Designing a minibinder against topoisomerase

The topoisomerase target sequence: MSNKDRVDSLLEVEKILEDLREKNKTVPIVVEGIRDKESLRKLEIKGKIIIVNRGITLSDFCDQLSMKYSEIIILTDWDRKGGKICSIIIKSLAGRTRCDIEIRKRFAQHTTIKNVEELPSWIENMKMKMGKRTP

The starting binder sequence: SDLERLIALQKNVLEAKTWLEFWDRFMIAESLGESIISAAKGSEKGEEYKSVFEEFLKFVDDNWAEINNLPLQ

Predicted complex (target, then binder):
């Protein structure tokens, strides 16, 4: 990966994060785990963050979401399990709650992270590699 | 045969052109695969079906970056 590619990727990730911070002021983010939530807090995402409830079915979880929210942002893991959860939530909430998955797709387009938990270290690693090349 | 059906569904999943299409097809293939394996539990055929399905899952996992980069719709 060239240094120009690293700069471009980091700039895109910072744009995604700013869009996410702004939207999250009024739209909750759904993540898989507490470490994902903690990572978003480190990135100054300060709005509502909801962790998928493993104590109930995804159908019941989605029913609860539809009673409270007209829109959600889905940021489940970018592995097979996280993708499956995302698709089930979209299908369950069709016609009830709007699901924003564009932010999720933008992260996949510009990073190699497998989950939100990795974002803070991914950013630090990109900055460190650029720092070594810039006196 | 059940094996042929499983393989056909897996091929259908891998031919998806969009991210949402992949997941629609994958959930169908997973549901049928689990049903076929369960119905043949405790037999050599059941172990064969399970092996074929697990190999498919490994292929999906090994190619996950490509799947995640499919157009949304």

Every structure and every effect on binding described here was computed, and none was measured.

The first step, L57->Q, was predicted to be harmful. L57, on the binder's third helix, had rested against target R80, and with glutamine there the complex could not be modelled with confidence. Losing a nonpolar contact may have mattered in this particular setting. The starting design remained the running best.

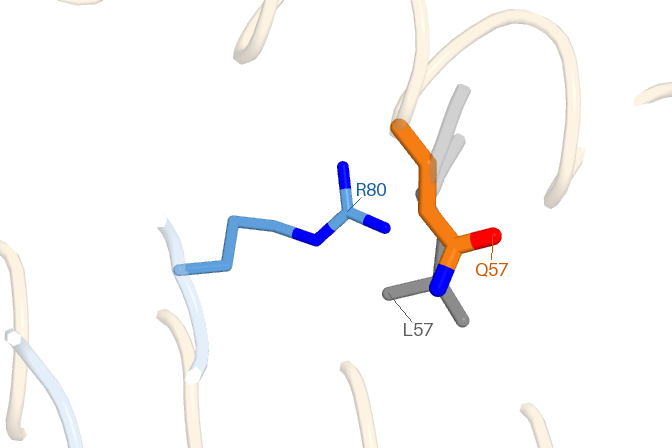
L57->Q beside target R80, with the old side chain in gray, the new one in orange and the target in blue. Dashes in these pictures mark polar contacts in a single prediction; the discussion ignores those that don't recur across predictions.

With M27->Q/D61->E, computed binding went down. M27, on the binder's second helix, had lain against target K91, while D61, on the third, formed a salt bridge with target R80. Glutamine is more polar than methionine, and glutamate holds the same charge as aspartate farther out. The variant had no reliable placement, and neither substitution could be singled out.

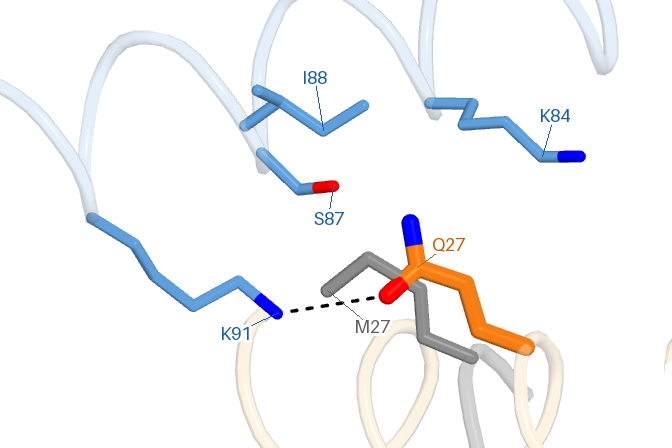
M27->Q with target K84, S87, I88 and K91.

W23->Q was predicted to be harmless, though no improvement. The tryptophan on the second helix had covered target R80, G83, K84 and S87. Glutamine reached only G83 and S87, but binder M27 picked up target I88, which may have compensated. The running best kept its tryptophan.

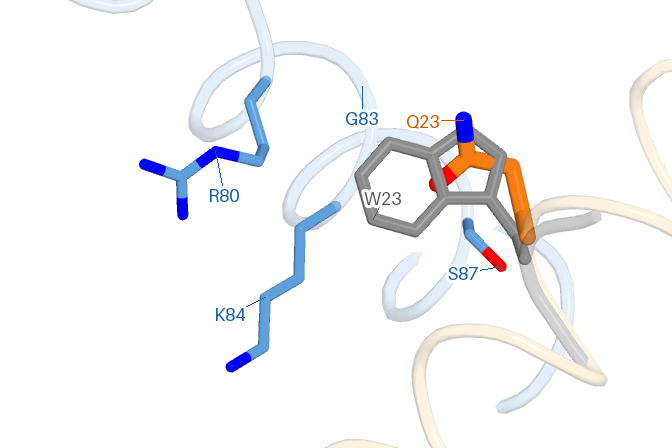
W23->Q with target R80, G83, K84 and S87.

Predicted affinity decreased with E30->Q. On the second helix, E30 had made a salt bridge with target K84. Glutamine has nearly the same shape without the charge, so the uncertain binding mode that followed suggests that the charge mattered.

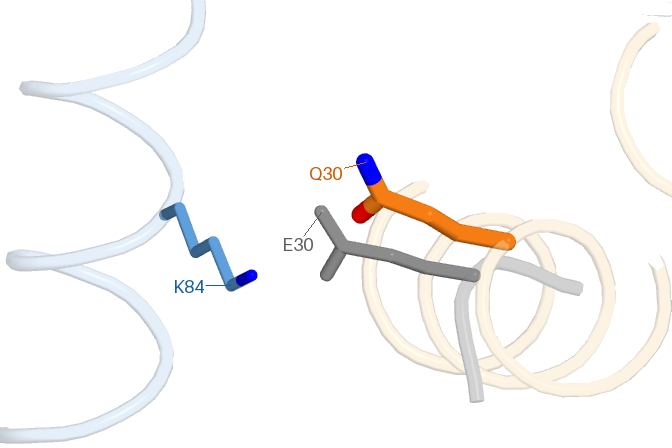
E30->Q next to target K84.

The modelled interface deteriorated sharply with W23->D/L72->I, and no dependable complex emerged. Aspartate put a short, charged group where W23 had spread across the target helix, and isoleucine reshaped the binder's tail where L72 met target I101. Since glutamine had been tolerated at 23, losing the ring alone seems an insufficient explanation.

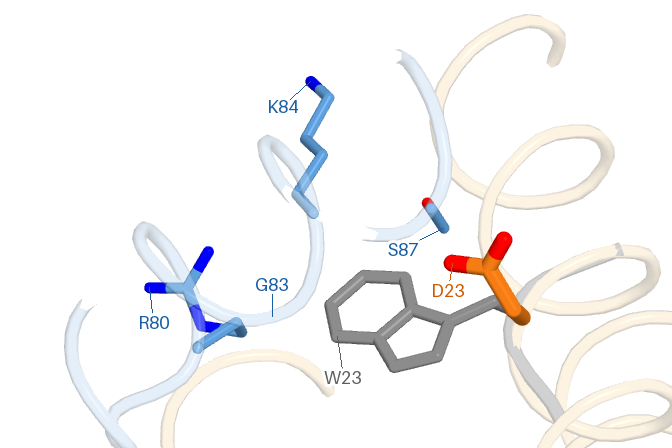
W23->D overlaid on the earlier design's pose, with target R80, G83, K84 and S87.

E30->L was predicted to be very harmful. Leucine cannot pair with the charge of target K84, and the binder's position again became uncertain. Together with the glutamine result, this pointed to a need for an acid at 30.

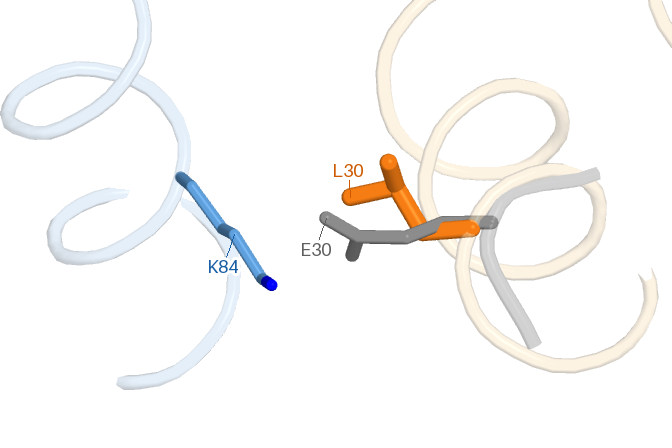
E30->L superimposed on the earlier design's pose, beside target K84.

For D61->V/N69->H, computed binding fell steeply, leaving no trustworthy pose. Valine removed the acid that paired with target R80, while histidine replaced a third-helix asparagine that had only grazed target A108 and Q109. The lost salt bridge is the likelier cause, but the substitutions were not separated.

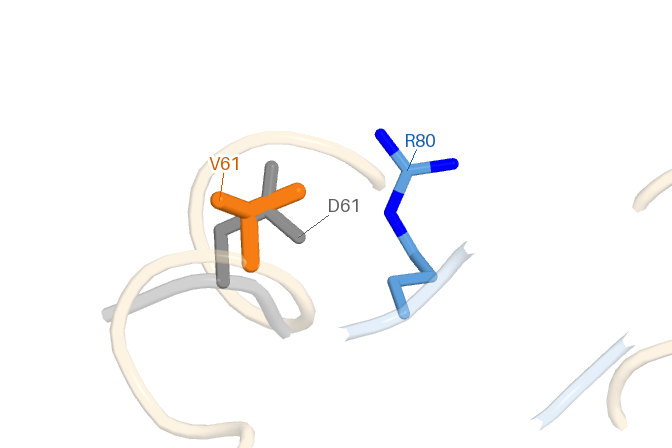
D61->V placed on the earlier design's pose, near target R80.

The W19->F/F26->V variant was predicted to bind more tightly. Both substitutions shrank side chains on the second helix. F19 kept the tryptophan's contact with target C86, whereas V26 only brushed target R80, which the phenylalanine had leaned on. Binder E30 gained a salt bridge with R80, and M27 reached target I88. Binder W64 shifted toward target T112, giving up D79 and a hydrogen bond to the W78 backbone. Less bulk may have let the helices settle differently, though the credit belongs to the pair. Both were carried into the new running best.

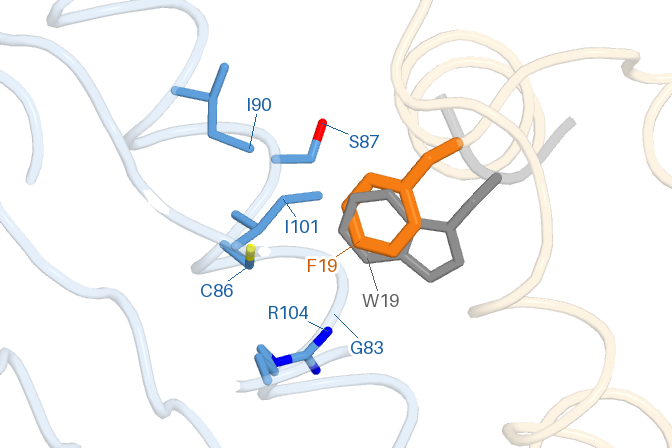
W19->F with target G83, C86, S87, I90, I101 and R104.

M27->L/L70->D made predicted affinity decrease greatly. Binder M27 now lay against target K84 and I88, where a branched leucine might fit less well than flexible methionine. L70, in the binder's tail, had only skimmed target K105. With no credible complex to inspect, the cause stayed unresolved.

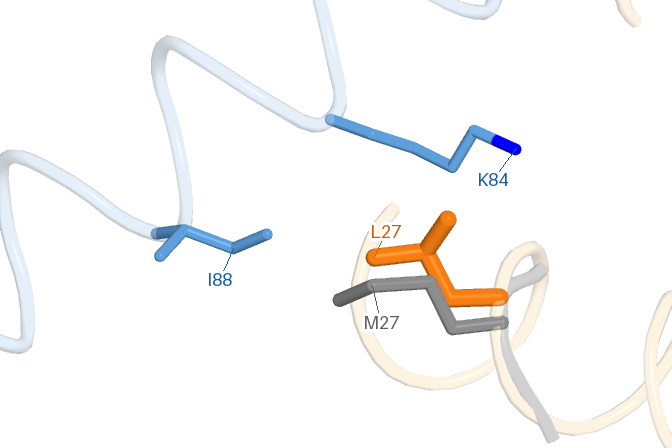
M27->L overlaid on the earlier design's pose, with target K84 and I88.

With W64->I, the modelled interface improved greatly. This third-helix tryptophan had touched target W78, A108, T112, I113 and K114. Isoleucine sat against target D79 instead, and binder N69 gained a backbone hydrogen bond with target K105. A smaller side chain may have let this end of the helix seat better, despite covering less surface. I64 joined the running best.

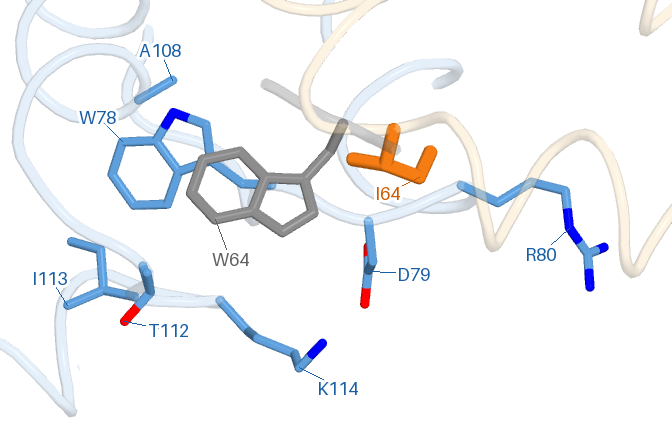
W64->I with target W78, D79, R80, A108, T112, I113 and K114.

F19->E/L57->I was predicted to bind far more weakly, with no well-defined pose. Glutamate put a charge where F19 had rested on the uncharged target residues C86 and S87. Isoleucine, which branches close to the backbone and suits helices less than leucine, altered the residue facing target R80. Either could have contributed.

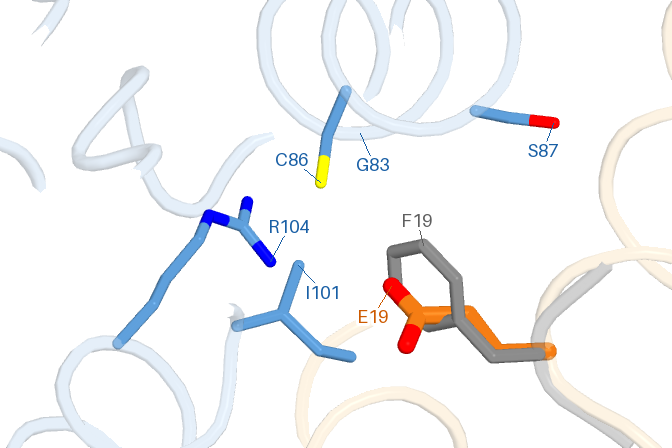
F19->E superimposed on the earlier design's pose, with target G83, C86, S87, I101 and R104.

Computed binding went down with L57->F/I64->F. F57 still met target R80, and F64 touched R80 as well as D79. Binder V26 gained contact with that arginine while binder V60 lost it. Two new rings may have crowded the site, and neither was kept.

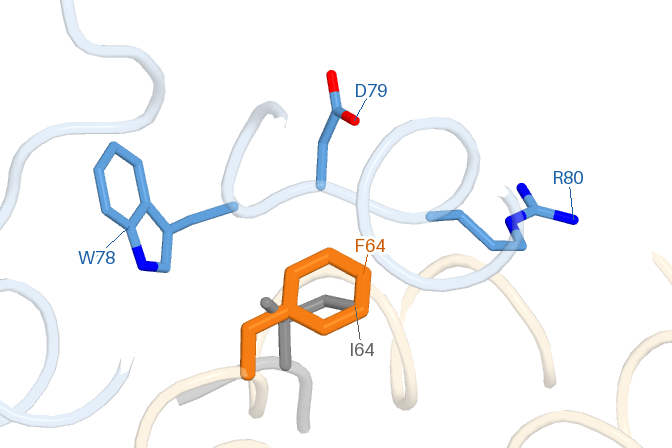
I64->F with target W78, D79 and R80.

L57->Q/I64->L was predicted to be helpful and became the running best. Q57 lay against target R80 and L64 against target D79, just as their predecessors had, while binder E30 lost some packing with target K84. These contacts do not explain the gain. Leucine's greater liking for helices might, but it was not tested alone. Q57 had lowered predicted affinity in the starting design, so either its effect depended on its surroundings or L64 outweighed its cost.

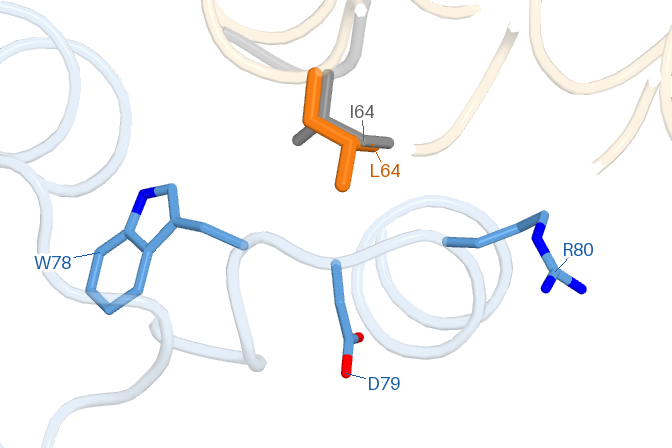
I64->L with target W78, D79 and R80.

W23->N/M27->Y caused a large drop in predicted affinity. N23 hydrogen-bonded to the backbone of target K84 and still touched S87, but lost R80 and G83. Y27 made only glancing contact with K84 and left target I88. Binder F19 gained target G83 and Q57 added a backbone hydrogen bond with R80, yet these apparently could not replace the packing lost at both positions.

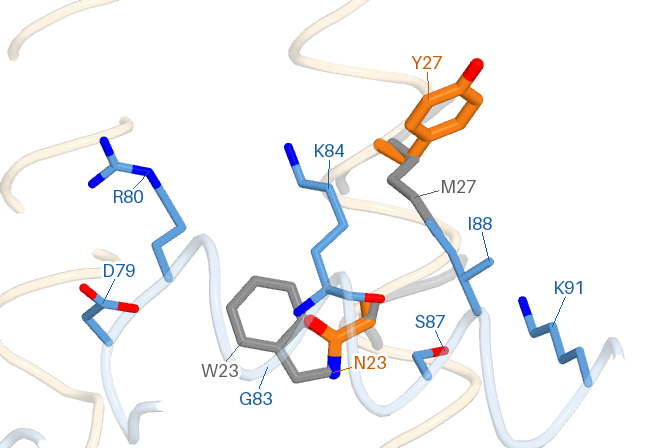
W23->N/M27->Y with target D79, R80, G83, K84, S87, I88 and K91.

The modelled interface deteriorated with Q57->N, even though asparagine stayed against target R80 and added a hydrogen bond to it. The contacts give no reason for the decline, although asparagine is a poorer helix former than glutamine. Q57 stayed.

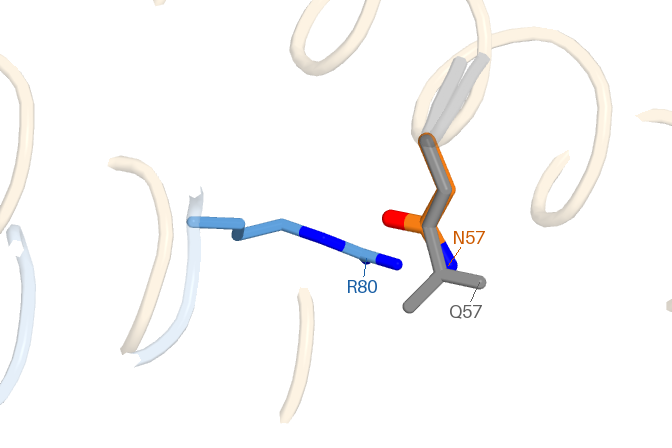
Q57->N beside target R80.

D24->E left computed binding about the same. Both acids on the second helix formed a salt bridge with target K91, whose flexible side chain could presumably accommodate either length. The running best retained D24.

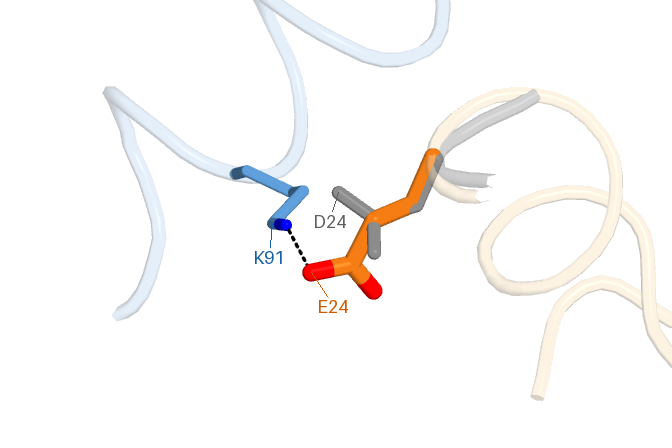
D24->E next to target K91.

F19->E/M27->E was predicted to be strongly harmful. Both glutamates found salt bridges, E19 with target K105 and E27 with target K84, but they gave up the packing on target C86, S87 and I88. Binder N68 lost its hydrogen bonds to target W78 and R104, and took over the backbone bond with K105 from binder N69. The new charge pairs seem to have been a poor trade.

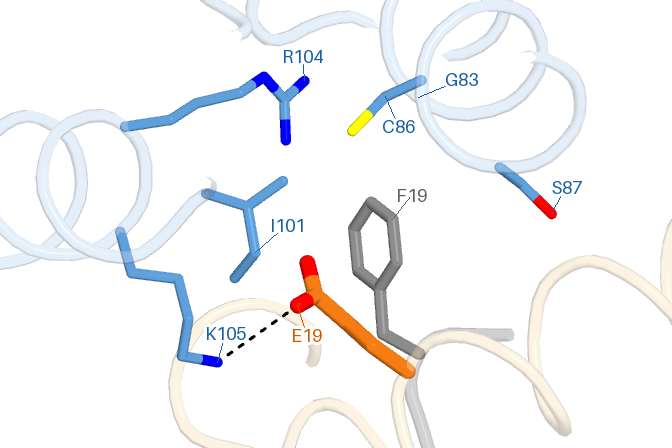
F19->E with target G83, C86, S87, I101, R104 and K105.

The best design overall carried W19->F/F26->V/L57->Q/W64->L. It had a confidently modelled interface and was predicted to bind far more tightly than the start.

Its sequence: SDLERLIALQKNVLEAKTFLEFWDRVMIAESLGESIISAAKGSEKGEEYKSVFEEFQKFVDDNLAEINNLPLQ

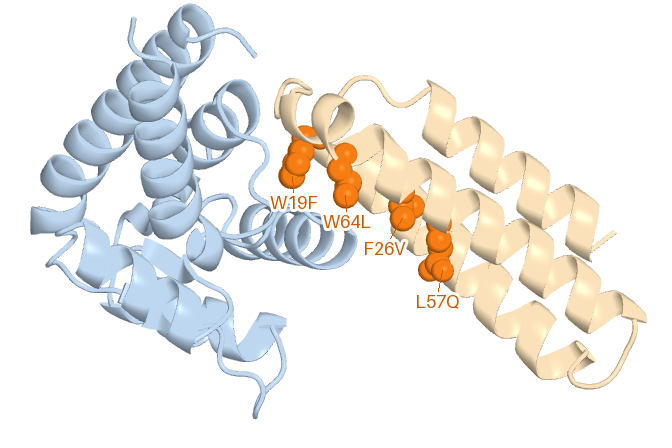
The final complex, with the target in pale blue, the binder in pale orange and the side chains that differ from the start as orange spheres.

Against this target, the predictions favor acids placed opposite its basic residues: binder E30 facing target R80 and K84, D61 facing R80, and either aspartate or glutamate at 24 facing K91. The evidence is clearest at 30, since 61 was only changed alongside other positions.

Beside those acids, they favor nonpolar packing along the target helix: binder F19 on target C86 and S87, L20 on S87, I90 and K91, and M27 on K84 and I88. W23 spans target R80 to S87, though glutamine was tolerated there in the starting design. Binder position 64, by target D79, did best with a medium aliphatic side chain, and the smaller V26 fared well together with F19. At 57, glutamine beat asparagine, but its value depended on context. Binder N68 and N69 supply hydrogen bonds to target W78, R104, K105 and Q109, with L72 resting on I101.

The predictions argue against neutralizing binder E30 or putting an aromatic ring at 64. Variants with acids at 19, 23 or 27 also fared badly, always as paired substitutions. An extra salt bridge or hydrogen bond did not by itself signal better predicted binding, especially when packing was lost to make it.